# An antibody Fv against an EthD domain-containing protein

The surface that this Fv covered on its target, an EthD domain-containing protein, had two parts: a helical stretch bearing a lysine, and a largely hydrophobic strand beside it. All structures and binding outcomes here were computational estimates, and none was measured.

Target sequence: MPKVLVLYKTPKSAEAFDKHYMTIHVPLAKKIPGLKSYDISRGPVNGPAGPTNIHLVATLVFDSMPALQAGMGSAEGKAAAGDLPNFADGGVDLYIFDTQDV

Starting Fv: VH: EVQLVESGGGLVQPGRSLRLSCTASGFSLDFAWISWVRQAPGKGLEWVAEIRNDKDDIHTEYAESVKGRFTISRDDSKSIVYLQMNSLRTEDTALYYCTRVIFGITPSNSGFYWAMDVWGKGTTVTVSS VL: DIQMTQSPSSVSASVGDRVTITCRASQSVFRFLNWYQQKPGKAPKLLIYAASSLESGVPSRFSGSGSGTDFTLTISSLQPEDFASYFCQQDIGASGTFGGGTKVEME

The predicted pose of the binder on its target:
């Protein structure tokens, strides 16, 4: 099942980020057609040397690559993507990939 | 080399029908997004219709000016997208382009985009008495 | 529907001039705005996507800026091959609409 992985880097204010993310962005992203699941990291995002410069990891899952493209290309998907500059002032890294069970 | 080639244009009387074809080569049409854009003589670009072939659901959109009269469809086995134009009007006179809409992530890896990256040369439709 | 207002409708300029074209949307299109170049008798060509990203092979004298409702295409030093028509296109939602175009012609 293909995924959109979003790595939000450390923002200027974690409090401001979290407030906008939970109250505005998540409701926008939940409207994306074809979205099968949506989860976010809880607590610090750790690496081998302790906490990283990643504030929050979001994973959005779709049934197929065409469903991902259709969802992201919808009015709802573009509204969610267009909201990123409103809160992600530390930057964001975006990845799209398909998956297979192993 | 990616190409789109339009065909099927011609001279028709008002009220008649015409079917345009857009033949794709150099890429798979199976999951591609294709739009029709028209340009009346001496005028700007007008988006007409778009088809998104998603294996579970075919999504089509139309400009208000053509809704109910035009139908976009595709035959992936032939790599062709069609524009069926019914109840043609003189205002439909234009050069009709087909375009590929690409989806991607910006070079800075920080945003999504959709853009018409491949255009055909167009096929002319003239609707006149 | 989102209205795209492009100005000026035409500009007369000389080689070496700085040319600025503006595009205004009736509501926010975020950064989902593209620019296309069309030379006489030719199909349009993608120039800029996502408001400011240059398509491969586009010279660095072209730049795009803006977000939300107000966008600008700039040609820093006009070259002979830049005399053409330029169109903005919003691509938010399920449909895209174009601005009315700007014809850049030799003075």

Binder residues are marked heavy or light, and all others belong to the target. Numbering runs sequentially along each chain and follows no antibody scheme. Each step applied substitutions to the incumbent, the best design so far, and was compared with it.

## Heavy CDR3 across strand and helix

Step 1 was heavy N109S + light V29T. Heavy N109 shared a backbone hydrogen bond with L94, while light V29 had no consistent contact. Predicted binding seemed unaffected, and the incumbent stayed. The serine kept that bond and added another to the L94 backbone, without evident benefit.

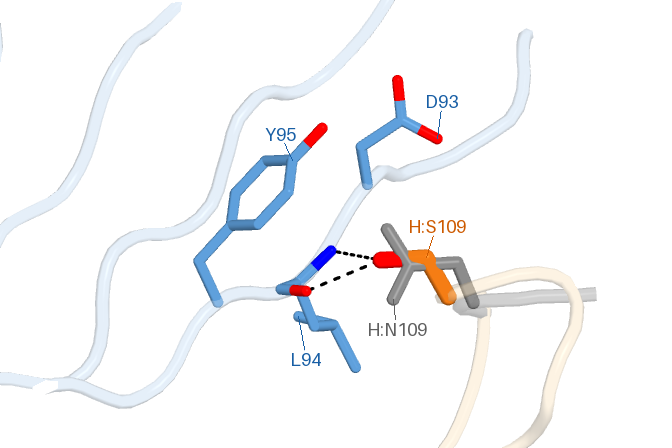
Heavy N109S beside D93, L94 and Y95, with the old side chain gray, the new one orange and target residues blue. Only one of the repeated predictions is pictured each time, with dashes for its possible hydrogen bonds; the discussion ignores those that don't recur across predictions.

Step 2, heavy N109T + heavy F112V, also replaced a phenylalanine nestled among M72, A81, L94 and I96. Predicted binding afterward was weaker. The threonine kept the backbone bond and hydrogen-bonded to D93, but the valine reached only M72, and heavy I105 lost L94. The lost packing probably outweighed the new bond.

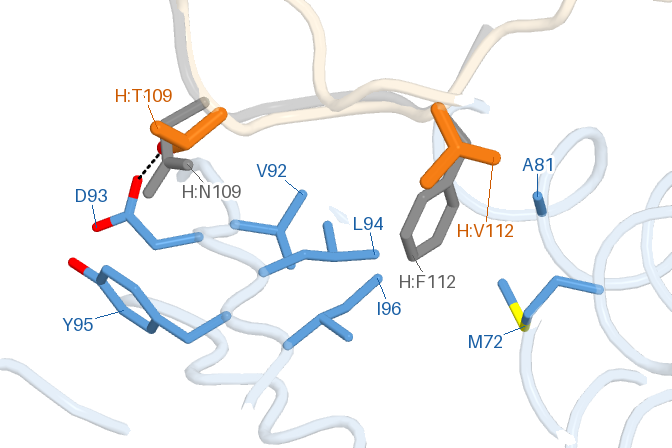
Heavy N109T + heavy F112V with M72, A81, D93, L94 and I96.

Step 3 was heavy F103L + light F32E. Heavy F103 lay against L68, Q69, M72 and I96, and light F32 against K78. The pair made predicted binding far weaker. The complex could not be modelled reliably, so contacts could not explain the loss.

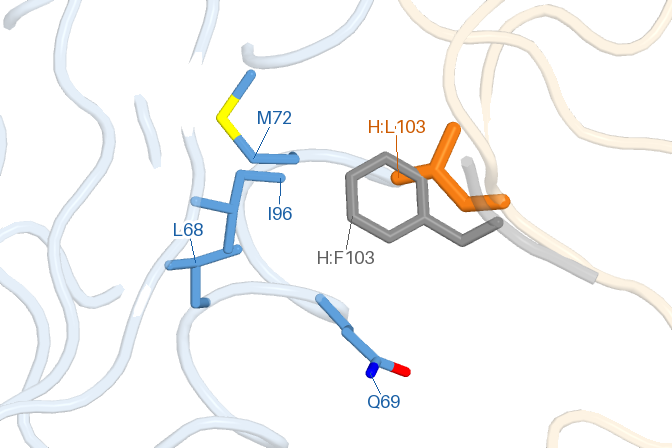
Heavy F103L laid onto the incumbent's pose, with L68, Q69, M72 and I96.

Step 4 replaced the same two rings through heavy F103M + light F32W. This was predicted to be a far poorer binder than the incumbent. The methionine retained only Q69, the tryptophan met K78 and A81, and heavy F112 traded A81 for V4. Losing the ring that bridged helix and strand was a plausible cause, though the tryptophan may have contributed.

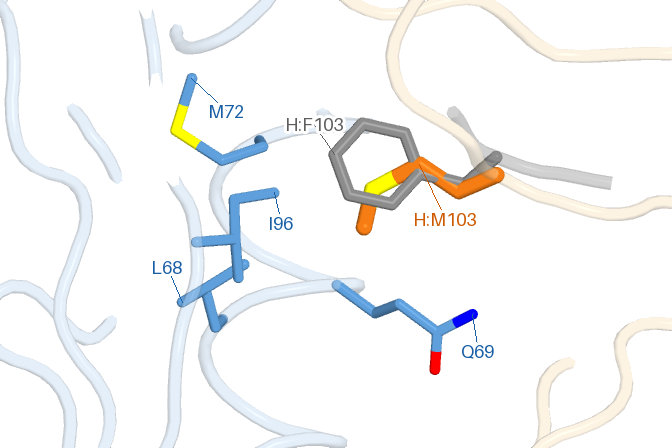
Heavy F103M with L68, Q69, M72 and I96.

## The helical face and its rim

Step 5 was heavy W114E + light I92Q. Heavy W114 covered M72, G73 and K78, and light I92 grazed K78. The computed verdict was weakened binding. The glutamate formed a salt bridge with K78 but left M72 and G73, the glutamine made only glancing contacts, and heavy F112 lost A81. An ion pair, which costs desolvation, apparently could not replace broad packing.

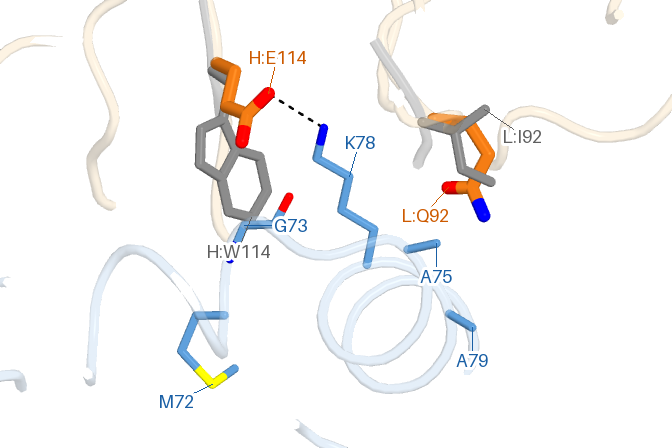
Heavy W114E + light I92Q with M72, G73, A75, K78 and A79.

Step 6, heavy F112D + light F30L, removed the heavy ring among M72, A81, L94 and I96 and the light ring over A79 and G82. Modelling suggested about unchanged binding, and the incumbent stayed. The aspartate only brushed M72 and L94, but the pose shifted. The leucine reached L84 and V92, and heavy W33 left Q69 for S74, A75 and K78. These contacts may have offset the losses, which included heavy F103 leaving I96 and heavy I105 leaving L94.

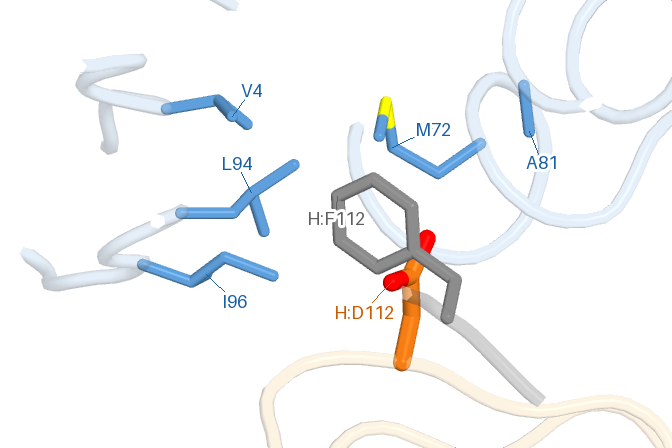
Heavy F112D with V4, M72, A81, L94 and I96.

Step 7 was heavy F31W + heavy G111A, at positions that respectively rested on P66 and skimmed L94. The pair seemed neutral in the predictions and was not kept. The tryptophan added M65 and a hydrogen bond from its backbone to Q69, the alanine stayed marginal, and heavy F112 gained V4. Extra contacts did not guarantee a gain.

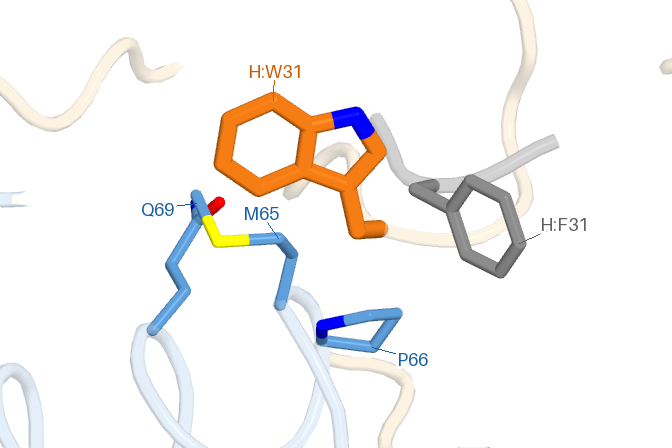
Heavy F31W with M65, P66 and Q69.

Step 8, heavy F31Y + heavy W114H, changed the ring on P66 and the one over M72, G73 and K78. Binding afterward was computed to be weaker. The tyrosine still held P66, whereas the histidine only grazed Q69, G73 and K78. The smaller, more polar ring at heavy 114 was the likelier cause.

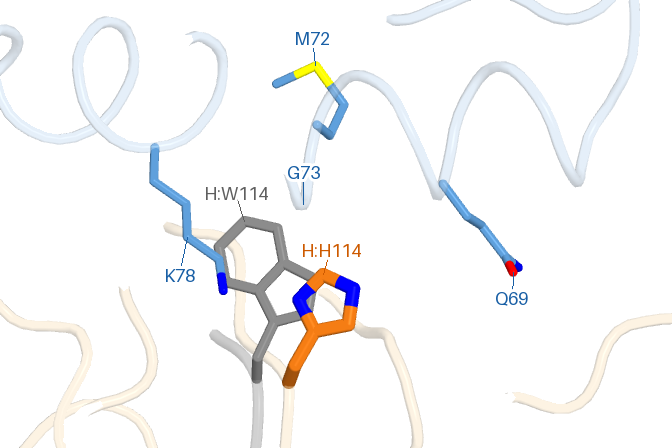
Heavy W114H with Q69, M72, G73 and K78.

Step 9, heavy F112W + light F32Y, enlarged the ring among M72, A81, L94 and I96 and added a hydroxyl to the one on K78. This made modelled binding weaker. Both residues kept their partners and the tryptophan added V4, so the contacts did not explain the result.

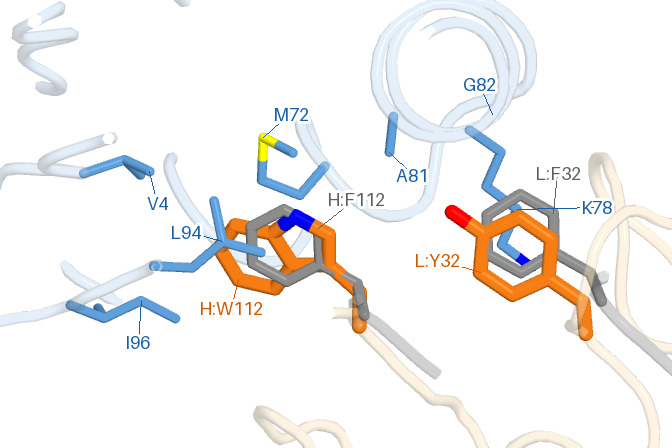
Heavy F112W + light F32Y with V4, M72, K78, A81, L94 and I96.

Step 10 was heavy D54I + heavy D56W, in CDR2. Heavy D54 skirted P66, A67 and A70, and heavy D56 had no stable contact. The variant was expected to bind more poorly than the incumbent. The isoleucine settled against A70, while the tryptophan found no partner. Replacing charged rim residues with poorly buried hydrophobic ones may have been costly.

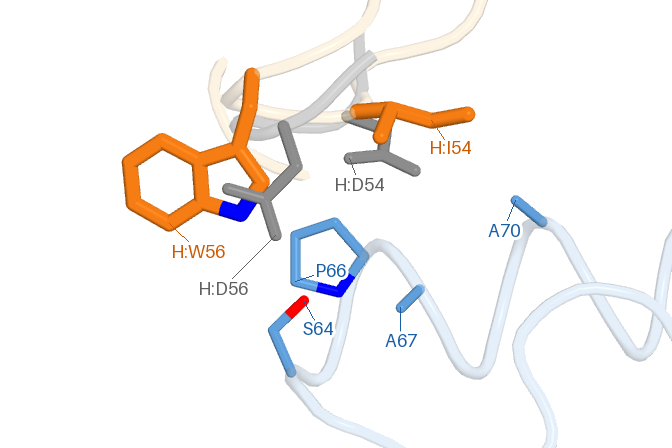
Heavy D54I + heavy D56W with S64, P66, A67 and A70.

## The strand edge and the light-chain loops

Step 11 was heavy S110W + light F32W. The serine lay at the fringe of V92 and L94, and the phenylalanine against K78. The prediction was greatly weakened binding. Heavy W110 met V92 and light W32 spread over K78, A81 and G82, but heavy N109 lost its backbone bond to L94 and heavy W114 lost M72. The added bulk probably displaced heavy CDR3.

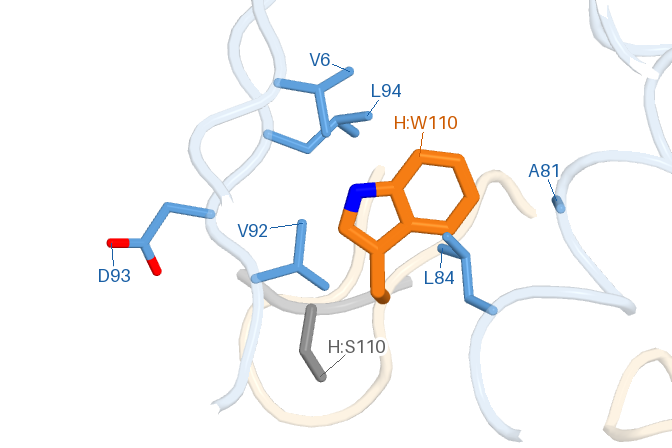
Heavy S110W with A81, L84, V92, D93 and L94.

Step 12, heavy S110Y + light I92F, replaced that same serine and the isoleucine grazing K78. Calculations suggested little difference in binding, so the incumbent remained. The tyrosine leaned on V92 and the phenylalanine on K78, with nothing lost elsewhere. An aromatic at heavy 110 was thus not necessarily disruptive.

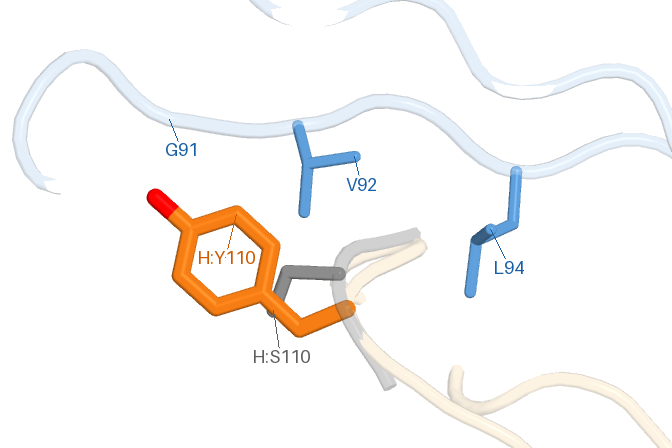
Heavy S110Y with G91, V92 and L94.

Step 13, heavy N109G + light F30Y, changed the backbone partner of L94 and the ring over A79 and G82. The pair appeared to help predicted binding and was carried into a new incumbent. The contacts were unchanged and offered no explanation. Glycine may have eased the loop's backbone geometry, or the hydroxyl may have suited an exposed edge, but neither substitution was tested alone.

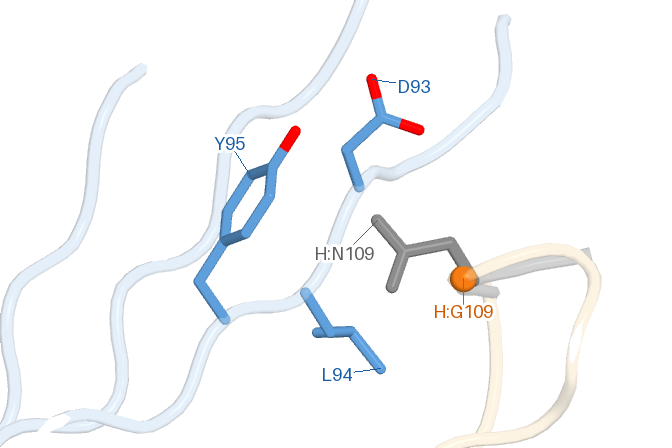
Heavy N109G with D93, L94 and Y95.

## Around Q69 and M72

Step 14 added heavy F103V + heavy G111A to that incumbent, replacing the ring on L68, Q69, M72 and I96 and the glycine near L94. Predicted binding afterward was far weaker. The valine scarcely reached Q69 and the alanine stayed marginal, although heavy F31 gained M65. Since the alanine had been tolerated in step 7, the missing ring was the probable cause.

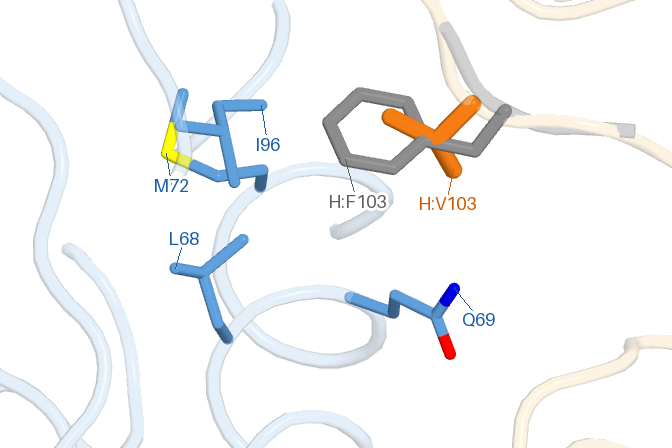
Heavy F103V with L68, Q69, M72 and I96.

Step 15, heavy W114F + light I92Y, exchanged the tryptophan over M72, G73 and K78 and the isoleucine beside K78. The pair made predicted binding stronger and was kept. The phenylalanine held the tryptophan's partners and added Q69, and the tyrosine lay against K78. Heavy W33 gained A70, and heavy D54 met A67 and hydrogen-bonded to its backbone, while heavy F112 lost A81 and light Y30 lost A79. Together the substitutions may have seated the heavy chain more closely on the helix.

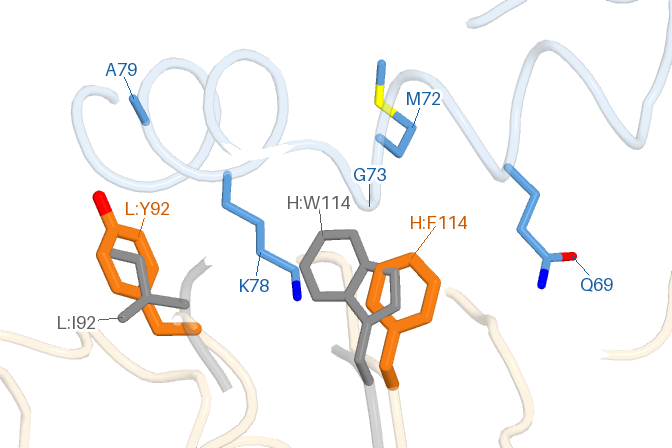
Heavy W114F + light I92Y with Q69, M72, G73, K78 and A79.

Step 16 was heavy W33F + light E55Q. Heavy W33 now rested on Q69 and A70, and light E55 had no lasting contact. This was computed to be a far poorer binder than the incumbent. The phenylalanine kept only Q69, the glutamine stayed out of contact, and heavy D54 lost its hold on A67. Heavy F31 gained M65 and heavy F112 regained A81, but these apparently could not make up for the larger ring.

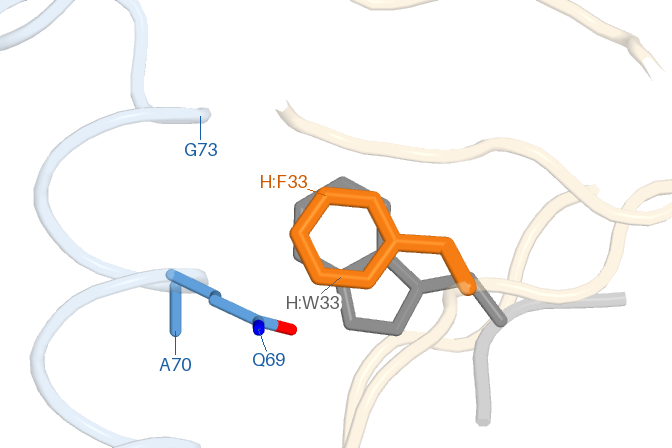
Heavy W33F with Q69, A70 and G73.

## The whole interface

The best design came from step 15 and carried heavy N109G + heavy W114F + light F30Y + light I92Y. It was predicted to bind far better than the start, with a confidently modelled interface.

Final Fv: VH: EVQLVESGGGLVQPGRSLRLSCTASGFSLDFAWISWVRQAPGKGLEWVAEIRNDKDDIHTEYAESVKGRFTISRDDSKSIVYLQMNSLRTEDTALYYCTRVIFGITPSGSGFYFAMDVWGKGTTVTVSS VL: DIQMTQSPSSVSASVGDRVTITCRASQSVYRFLNWYQQKPGKAPKLLIYAASSLESGVPSRFSGSGSGTDFTLTISSLQPEDFASYFCQQDYGASGTFGGGTKVEME

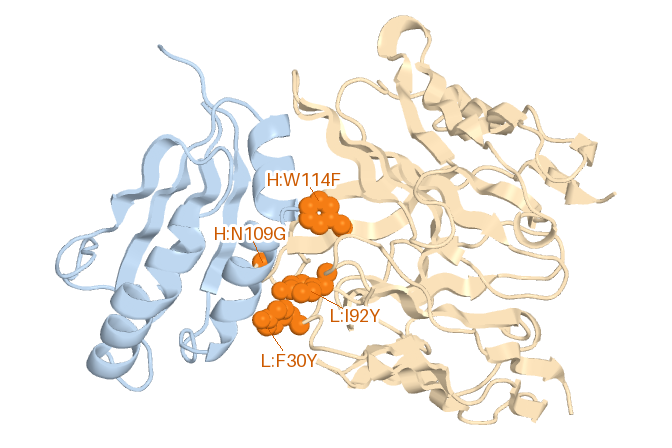
The final complex, with the target pale blue, the binder pale orange and side chains that differ from the start as orange spheres.

The predictions favored aromatic rings of the appropriate size at the center. Heavy F103 and F112 bridged M72 and the strand, heavy F114 lay along the helical face, and heavy W33 covered Q69 and A70. On the strand, heavy I105 supplied hydrophobic packing and heavy 109 bonded to L94 through its backbone, for which glycine sufficed. K78 was held by the rings of light F32 and Y92 and a salt bridge from light D91, with light Y30 nearby on G82. Heavy I105 and light D91 were never varied, so their roles rested on contacts alone.

The predictions disfavored every variant with a non-aromatic residue at heavy 103, a polar one at heavy 114, a smaller ring at heavy 33, any replacement of light F32, or hydrophobic residues at heavy 54 and 56. Replacing heavy F112 broke even only when the pose shifted. Because substitutions always came in pairs, each single-position preference remained an inference.